Mutating an antibody Fv against gluconate 2-dehydrogenase

A phenylalanine in a loop near the start of the target chain lay at one edge of this binding site, the only phenylalanine in a patch of helices and loops rich in aspartate. The target was gluconate 2-dehydrogenase from the Terrabacteria group, possibly just one domain of it. All structures and binding effects described here were predicted by computation, and none was measured.

Target sequence: MADTFLDAHQRETIEAAMARVIPTDDTPGAREAGTIDFLDRYLSGIDYIYALPDGSGFETLTGPRALAWQQRVDHARSVYMSGVVELDKRADNAHGRPFVDLDDGQQDDVLRGLERGTTAPTINYGGPEEPALQQTNAESDLDFFGLLVTHTRQGFLADPIYGGNRGQVGWQTIGFPGPKDLAEVHTGQYTTRQYFSDNPTHRSLQEPS

Starting Fv: VH: QVQLKESGPGLVAPSQSLSITCTVSGFSLTSYDVNWVRQPPGKGLEWLGMIDSNGGTGYNSALKSRLSISKDNSKSQVFLKMNSLHTDDTARYYCARALSNFLNYWGQGTTLTVSS VL: DIQMTQSPASLSASVGETVTITCRASGNVPMKLAWYQQKQGKSPQLLVYYSDFLQDGVPSRFSGSGSGTQYSLKINSLQPEDFGSYYCQHGNDSHATFGGGTKLEIK

Co-folded model of the target and the binder:
Amino acid sequence: MADTFLDAHQRETIEAAMARVIPTDDTPGAREAGTIDFLDRYLSGIDYIYALPDGSGFETLTGPRALAWQQRVDHARSVYMSGVVELDKRADNAHGRPFVDLDDGQQDDVLRGLERGTTAPTINYGGPEEPALQQTNAESDLDFFGLLVTHTRQGFLADPIYGGNRGQVGWQTIGFPGPKDLAEVHTGQYTTRQYFSDNPTHRSLQEPS
Amino acid sequence: QVQLKESGPGLVAPSQSLSITCTVSGFSLTSYDVNWVRQPPGKGLEWLGMIDSNGGTGYNSALKSRLSISKDNSKSQVFLKMNSLHTDDTARYYCARALSNFLNYWGQGTTLTVSS
Amino acid sequence: DIQMTQSPASLSASVGETVTITCRASGNVPMKLAWYQQKQGKSPQLLVYYSDFLQDGVPSRFSGSGSGTQYSLKINSLQPEDFGSYYCQHGNDSHATFGGGTKLEIK
Repeated sequence: MADTFLDAHQRETIEAAMARVIPTDDTPGAREAGTIDFLDRYLSGIDYIYALPDGSGFETLTGPRALAWQQRVDHARSVYMSGVVELDKRADNAHGRPFVDLDDGQQDDVLRGLERGTTAPTINYGGPEEPALQQTNAESDLDFFGLLVTHTRQGFLADPIYGGNRGQVGWQTIGFPGPKDLAEVHTGQYTTRQYFSDNPTHRSLQEPS
Repeated sequence: QVQLKESGPGLVAPSQSLSITCTVSGFSLTSYDVNWVRQPPGKGLEWLGMIDSNGGTGYNSALKSRLSISKDNSKSQVFLKMNSLHTDDTARYYCARALSNFLNYWGQGTTLTVSS
Repeated sequence: DIQMTQSPASLSASVGETVTITCRASGNVPMKLAWYQQKQGKSPQLLVYYSDFLQDGVPSRFSGSGSGTQYSLKINSLQPEDFGSYYCQHGNDSHATFGGGTKLEIK
């Protein structure tokens, strides 16, 4: 069994939030892709960072890379745990119930409040020696809403070995051919960014001020 | 205005059963968990158990055979039952609201004395 | 069940001092730890959740820290209203455990 980190309430709440970032409509959304499983595995520790090229498992991290990744995971853990409390506080203040018990419109209202407070981070792609799907520098600069959007997109479109993109539904939605072409995805040449930029539900929940 | 208020019998003989009611207001029992905690005189806090929003329960392993927690969502009431009371069960009993495993609202507690 | 070992059991300090209370878990409880304050004759009050996040209304002189099995609550510039008992607590979806408590007395 893959390791997990989130308790049941945290998991359910973040899953609901991810479903607002990539909702189910004519095509599968974050729920069908199991993006929450991608996140829960990432938060479980550093055993699931770099898949081995043959698909047999994951690289065991040691030394400075292990320390750096553990710091990133610890940071993400803190941001998500605080974020769930913030979602529930806003939901309770506005609607007298936890976030997960709100309807879709109410959940969107709460998330819009968080989005308006978000400073757009500088996103740095890793150097030539870093995997293209890993935007590690950008994560350290992101608040809860930024991490939520980033990890929802990653969980929707990453290789299923990482826990999300269940049944390749994310790849099927964007027409990506699958494993033989992952090198192009990992190099950043054919990313999913343009698909999110061109779809209002994928780009932002922001409203004009 | 989240509030929790415990009510119980105050004094019970050994070997009898305890029933304490936690009446809540300002939130729904279908949305939040309730935990039971006791504190013997001059001693620390001891977690007894909980009931979650869906009616699932968890209990302190050492006391599980004697405890039962239930609720009535429509009456906003949570019930703690404890069988086979000992004088060691003399304590102040609290209920507390939880979400994600931390107890952010507490009742005032009610004192139970187990004495012949 | 996870056991929580809290130390010291009692502590005396003067107003203005800094004190630290520690809590050790019998197994890894990655950041799923809370701290409570209980004043004499009152119900416990949540101070810190998830190791280092302050509950609303808690003064910034309180801080939590730690990871894995080792956690601490620090009170800077101790004030008269800070005396009382302090408890750490770990919990998961179906179980919780309190530490034995620390009684903080002001000299």

HC and LC mark the antibody's heavy and light chains, each numbered sequentially. In the starting model, the LC covered target F5 and a helical face bearing S78, M81 and V85. CDR-H3 reached target D7, H9, V85 and D88, while CDR-H1 met the loop holding P98 and D101. Each trial mutated the best design so far, the incumbent, and was compared with it.

The first trial was HC Y32→H + LC P30→L + LC Y50→T: a worse predicted binder. In CDR-L2, LC Y50 had hydrogen-bonded to target Q10 and covered M81 and V85. The shorter threonine touched M81 and S82 but lost that bond. HC H32 shifted from target P98 to R97, and LC L30 stayed against F5. Contacts elsewhere came and went, including a lost bond from LC K32 to the target F5 backbone, so no single mutation could be blamed.

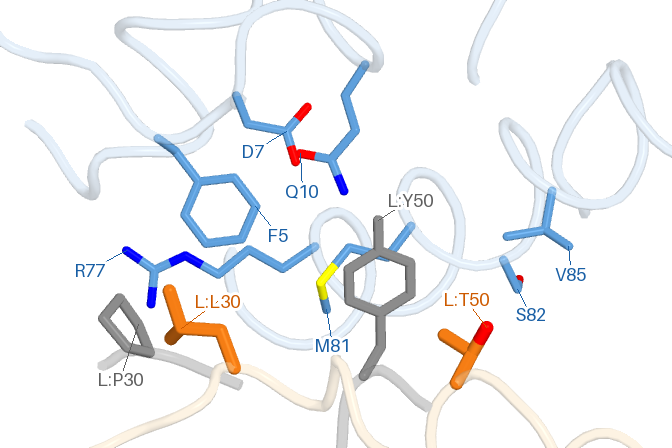
LC Y50→T and LC P30→L near target F5, Q10, M81 and V85, with old side chains gray, new ones orange and target residues blue. These views use one predicted model apiece and draw its polar contacts as dashes; a bond that most other predictions lack is treated as absent in the text.

Applied to the incumbent, HC L99→H + LC Y49→I + LC F53→N was predicted to strongly disfavor binding. HC L99, in CDR-H3, had rested against target H9 and D88, the framework residue LC Y49 against V85, and LC F53 against S78 and S82. The mutant could not be placed reliably on the target. Removing two aromatic rings and making the leucine polar may have stripped away too much nonpolar surface.

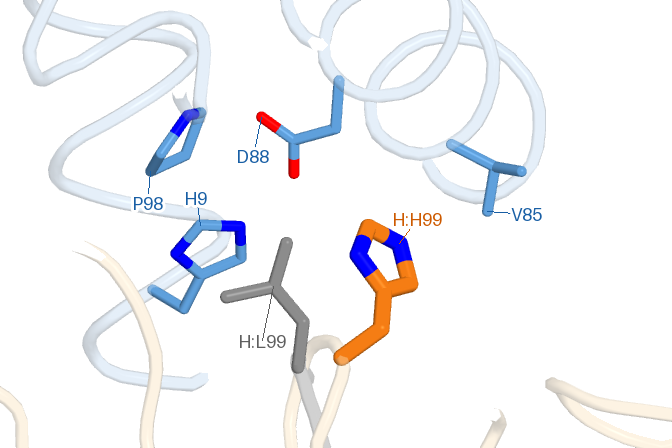
HC L99→H beside target H9, V85, D88 and P98.

Think of the next trial, HC S31→Q, as a large downgrade to predicted binding. This CDR-H1 serine had touched target P98 and hydrogen-bonded to D101. With glutamine, no dependable binding mode emerged. Glutamine can also donate a hydrogen bond, but its longer, flexible arm may have been unable to reproduce the serine's close fit.

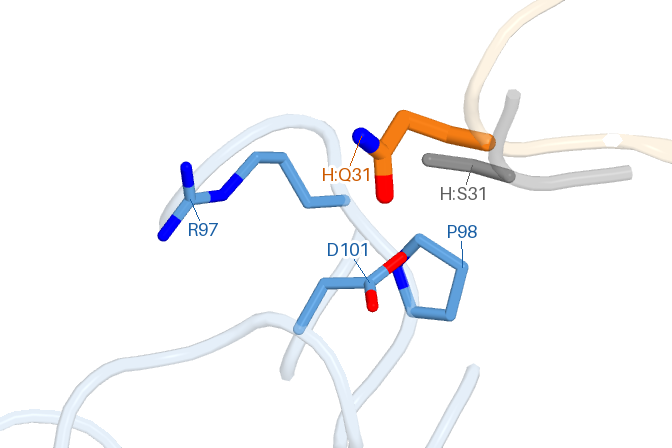
HC S31→Q beside target R97, P98 and D101.

LC D93→I on the target: a probable severe impairment, by prediction. The CDR-L3 aspartate had sat near target D7, an apparently unfavorable pairing of like charges. Yet it had also touched D7 and A8 and hydrogen-bonded to the A8 backbone. Isoleucine removed the charge and left the complex unresolved. The backbone bond, which a hydrocarbon side chain cannot make, plausibly mattered more than the repulsion.

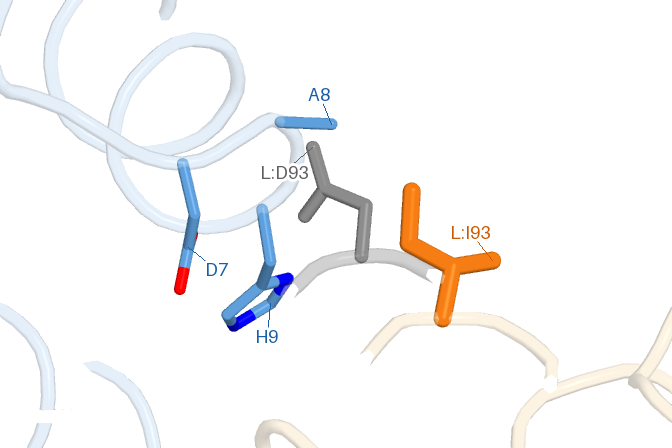
LC D93→I beside target D7, A8 and H9.

After HC L99→F, the binder was expected to show a large loss in affinity relative to the incumbent. Leucine's fit against target H9 and D88 gave way to an uncertain placement of the whole Fv. Both side chains are hydrophobic, which suggested that shape mattered here, with a rigid ring a poor substitute for a branched chain.

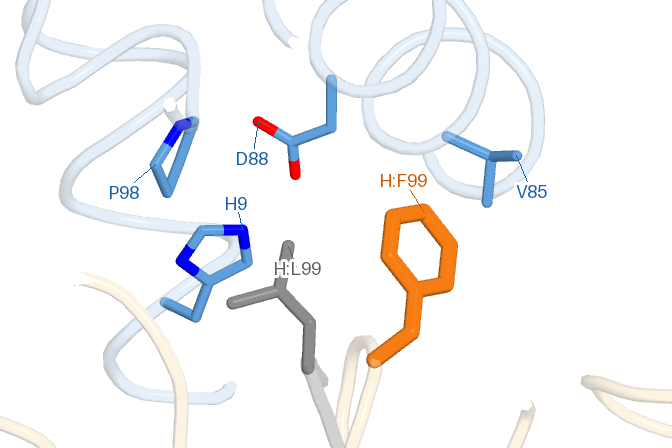
HC L99→F beside target H9, V85, D88 and P98.

Next came LC K32→R: a better predicted binder. The CDR-L1 lysine had hydrogen-bonded to the backbone of target F5. Arginine kept that bond, formed a salt bridge with D7, hydrogen-bonded to Q10 and lay against M81. Its broad guanidinium group can serve several partners at once, which probably suited a spot where the target's early loop met its helices. This design became the incumbent.

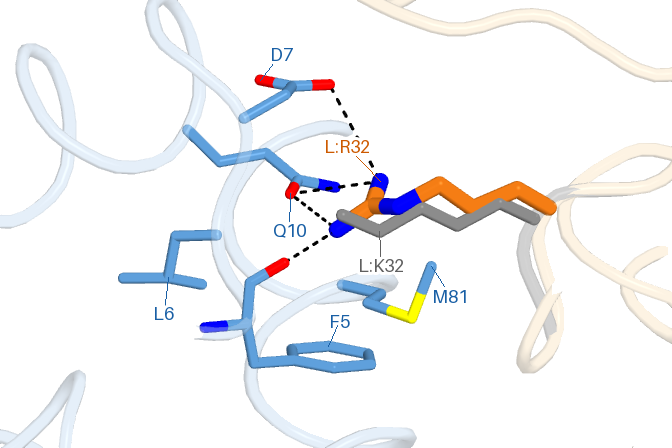
LC K32→R among target F5, D7, Q10 and M81.

Made on the new incumbent, HC L99→V + LC P30→L heavily disfavored binding in the prediction. HC L99 had by now been touching target P98 as well as H9 and D88, and LC P30 had leaned on F5. No trustworthy complex was found. Valine may have been too short to span the leucine's partners, and losing proline may have loosened CDR-L1, but the effects could not be separated.

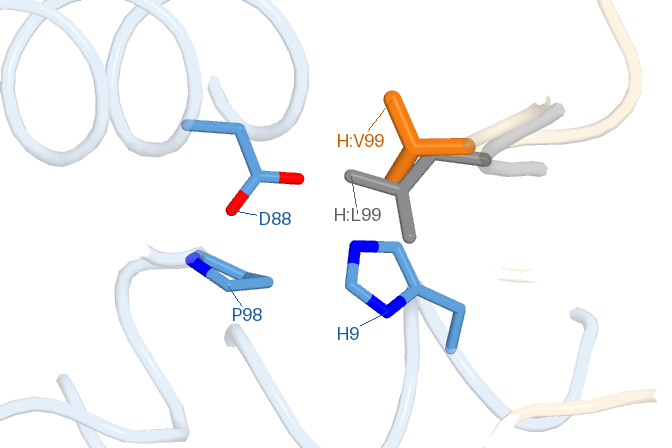
HC L99→V beside target H9, D88 and P98.

HC L99→F + HC F102→M + LC D93→E amounted to a predicted downgrade. This time the phenylalanine at HC 99 found a place against target V85 and D88, but gave up H9 and P98. HC M102 only grazed V85, where HC F102 had made no consistent contact in this incumbent. LC E93 kept the bond to the target A8 backbone and stayed near D7, though it no longer lay against A8. The displaced ring fitted the idea that leucine's shape mattered, without proving it.

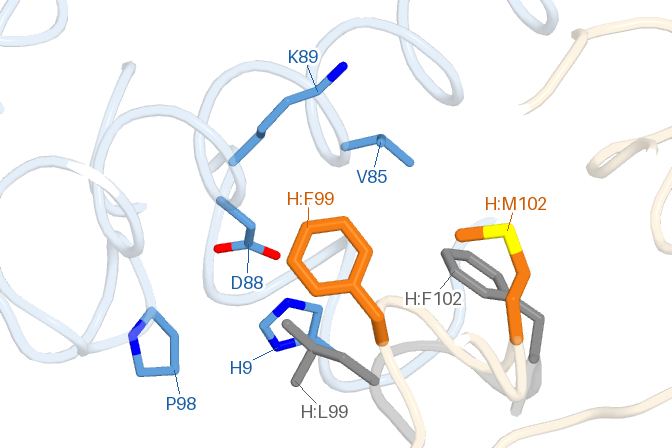
HC L99→F and HC F102→M near target H9, V85, D88 and P98.

HC S31→K + HC N101→R + LC M31→N on the target: most likely a major impairment of modelled binding. HC S31 had bonded to target D101, HC N101 had bonded to D7, and LC M31 had lain along R77, S78 and M81. The mutant had no convincing position on the target. Positive charges near aspartates look attractive, but these long side chains may not have fitted where short ones had bonded, and asparagine offered less nonpolar surface than methionine.

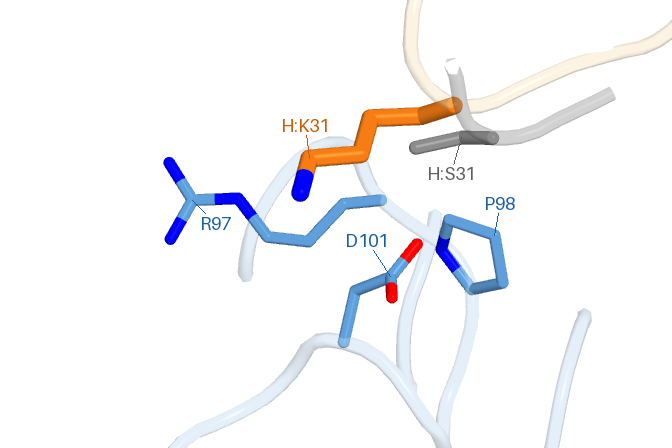
HC S31→K beside target R97, P98 and D101.

After HC S100→N + LC G91→L + LC D93→E, the binder showed a predicted gain in affinity over the incumbent. In CDR-H3, HC S100 had only brushed target D7, H9 and Q10. Asparagine instead settled against V85 and hydrogen-bonded to D88, a good role for an amide. LC E93 again preserved the bond to the A8 backbone, while LC 91 had no lasting target contact as either glycine or leucine. The asparagine offered the most visible explanation, though it was never tested alone. All three mutations were carried forward.

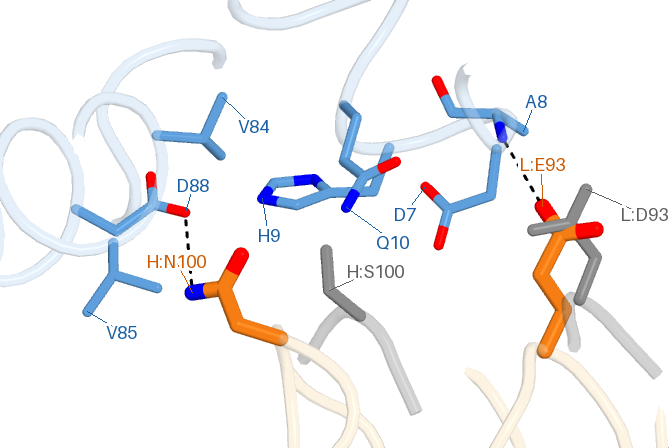
LC D93→E and HC S100→N near target D7, A8, V85 and D88.

The following trial was HC Y32→I + HC F102→R + LC D56→E: a much worse predicted binder. In this incumbent, HC Y32 had hydrogen-bonded to target D92 and touched P98, and isoleucine kept only the P98 contact. HC F102 had rested on target V85, which arginine scarcely reached. LC E56 retained the aspartate's salt bridge with target K89, while HC L99 slipped off P98. The missing hydroxyl and the charge placed beside a valine were the likeliest costs.

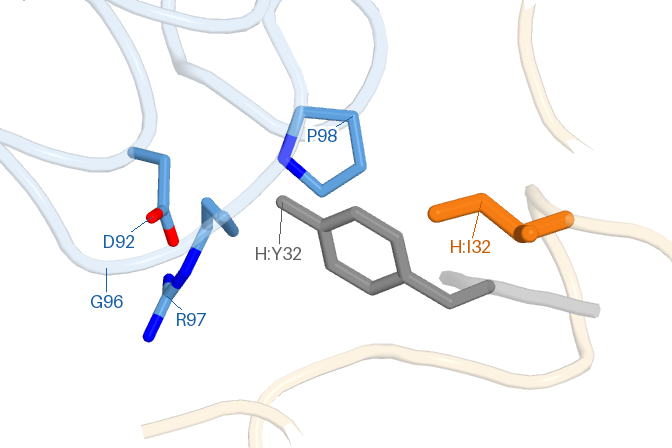
HC Y32→I beside target D92, R97 and P98.

Applied to the same incumbent, HC Y32→N + HC N101→K was computed to sharply disfavor binding. The tyrosine had linked target D92 and P98, and the asparagine had bonded to D7. Their replacements left the Fv without a well-defined orientation. Asparagine at HC 32 probably lacked the tyrosine's reach, and lysine at HC 101, like arginine earlier, may have been too long despite its complementary charge.

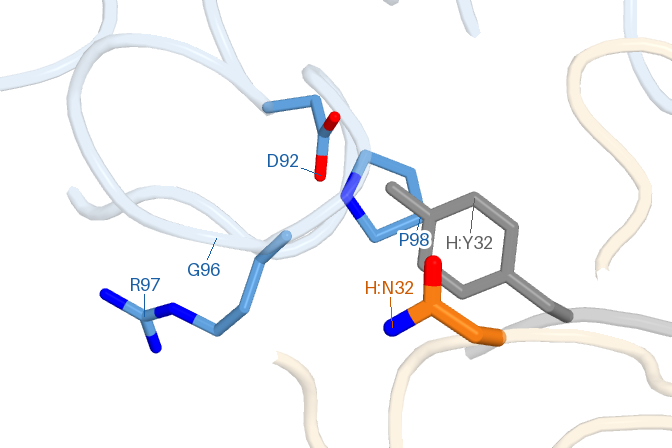
HC Y32→N beside target D92, R97 and P98.

Think of LC P30→D as a downgrade to expected binding. The aspartate still touched target F5, but put a charge against a ring that proline had met with nonpolar surface. LC E93 gained contact with target A8, whereas HC L99 lost H9, HC F102 lost V85 and LC M31 lost R77. Those scattered losses suggested that proline had helped hold its loop, and with it the Fv, in position.

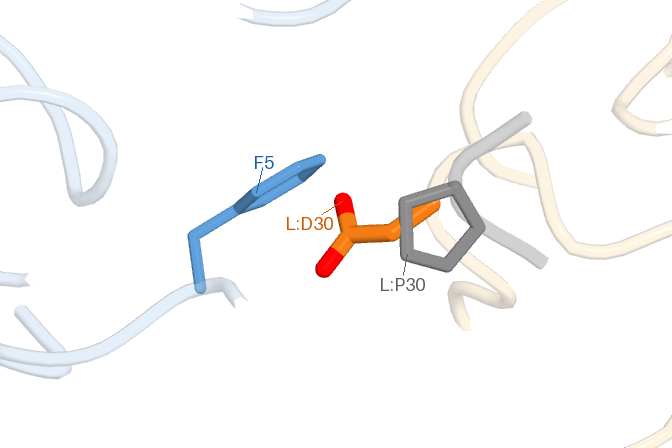
LC P30→D beside target F5.

HC S31→Y + LC D52→E on the target: a probable improvement, by prediction. Tyrosine gave up the serine's hydrogen bond to target D101 but spread across R97, P98 and D101. Its flat ring may have supplied a surface that glutamine and lysine could not, so size alone had evidently not been the obstacle. In CDR-L2, LC D52 had made no stable contact, while the longer glutamate reached target S78 and hydrogen-bonded to it. Either could have contributed, and both entered the incumbent.

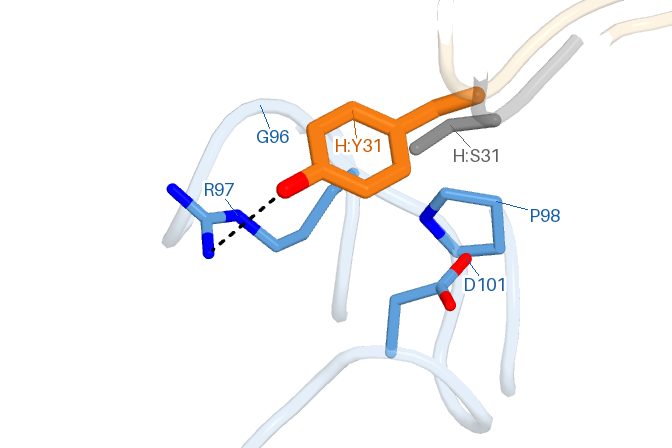
HC S31→Y beside target R97, P98 and D101.

After HC Y31→S + LC P30→D, the binder was predicted to suffer a steep loss in affinity relative to the incumbent. Serine recovered its bond to target D101 but lost the contact with R97, and LC D30 moved from F5 to M81. HC Y32 gained packing against target D92, but HC L99 lost H9, HC N101 its bond to D7, and LC M31 its contact with R77. The drop exceeded that for LC P30→D alone, hinting that the tyrosine mattered, although the two trials had different parents.

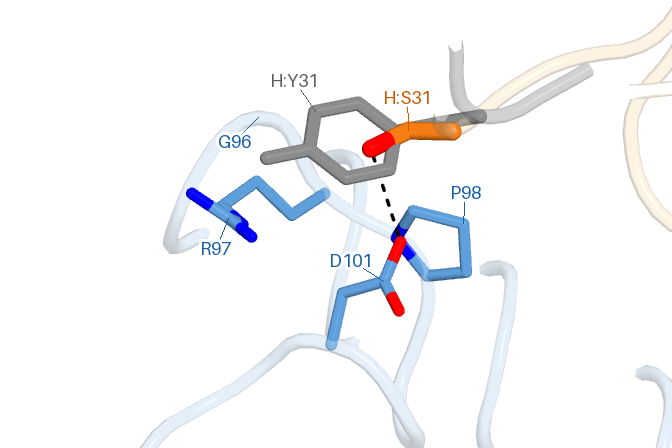
HC Y31→S beside target R97, P98 and D101.

Then came LC Y50→G: a worse predicted binder. Glycine kept neither the tyrosine's bond to target Q10 nor its cover over M81 and V85. Nearby, LC R32 also lost its bond to Q10, LC P30 left F5 and LC M31 left R77. The ring therefore seemed to support CDR-L1 as well as touch the target, in keeping with the earlier trial that included threonine here.

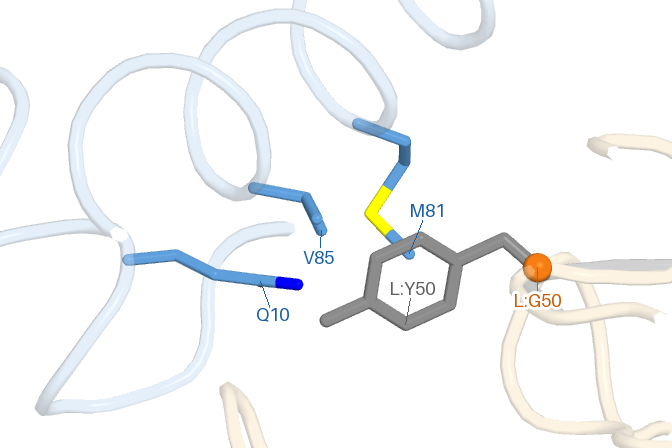
LC Y50→G beside target Q10, M81 and V85.

The best design overall carried HC S31→Y + HC S100→N + LC K32→R + LC D52→E + LC G91→L + LC D93→E. It was predicted to bind far better than the starting Fv, with a confidently modelled interface.

Final Fv: VH: QVQLKESGPGLVAPSQSLSITCTVSGFSLTYYDVNWVRQPPGKGLEWLGMIDSNGGTGYNSALKSRLSISKDNSKSQVFLKMNSLHTDDTARYYCARALNNFLNYWGQGTTLTVSS VL: DIQMTQSPASLSASVGETVTITCRASGNVPMRLAWYQQKQGKSPQLLVYYSEFLQDGVPSRFSGSGSGTQYSLKINSLQPEDFGSYYCQHLNESHATFGGGTKLEIK

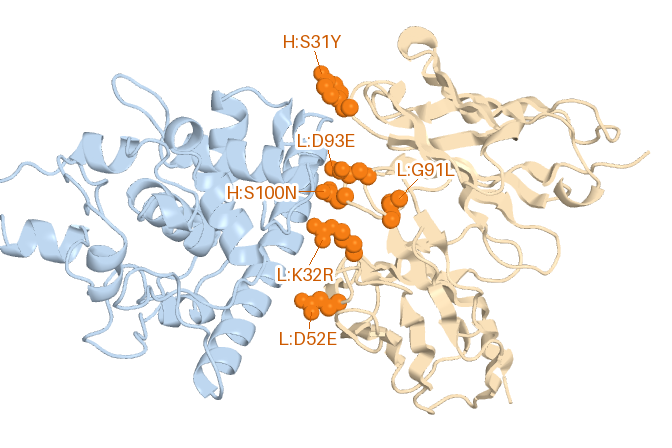
The whole final complex, with the target pale blue, the binder pale orange and side chains differing from the start as orange spheres.

The predictions favored meeting the target's early loop and adjoining helix with well-placed polar groups: arginine at LC 32 for the F5 backbone and Q10, asparagine at HC 101 for D7, and an acidic side chain at LC 93 for the A8 backbone. Proline suited LC 30 beside target F5. Along the helical face, they favored methionine at LC 31 and aromatic rings at LC 49, LC 50, LC 53 and HC 102, covering target S78, M81, S82 and V85. Leucine at HC 99 spanned target H9, D88 and P98, and tyrosines at HC 31 and HC 32 covered R97 and P98. Asparagine at HC 100 for target D88, glutamate at LC 52 for S78 and an acid at LC 56 for K89 completed the favored set, though several of these preferences rested on combined mutations.

The predictions argued against replacing HC L99, shrinking the contacting tyrosines, putting aspartate at LC 30 or making LC 93 hydrophobic. Nor did they reward long basic side chains at HC 31 or HC 101 in the combinations tried. On this acidic site, they favored side chains that kept existing bonds and packing while reaching further partners, over charge matching alone.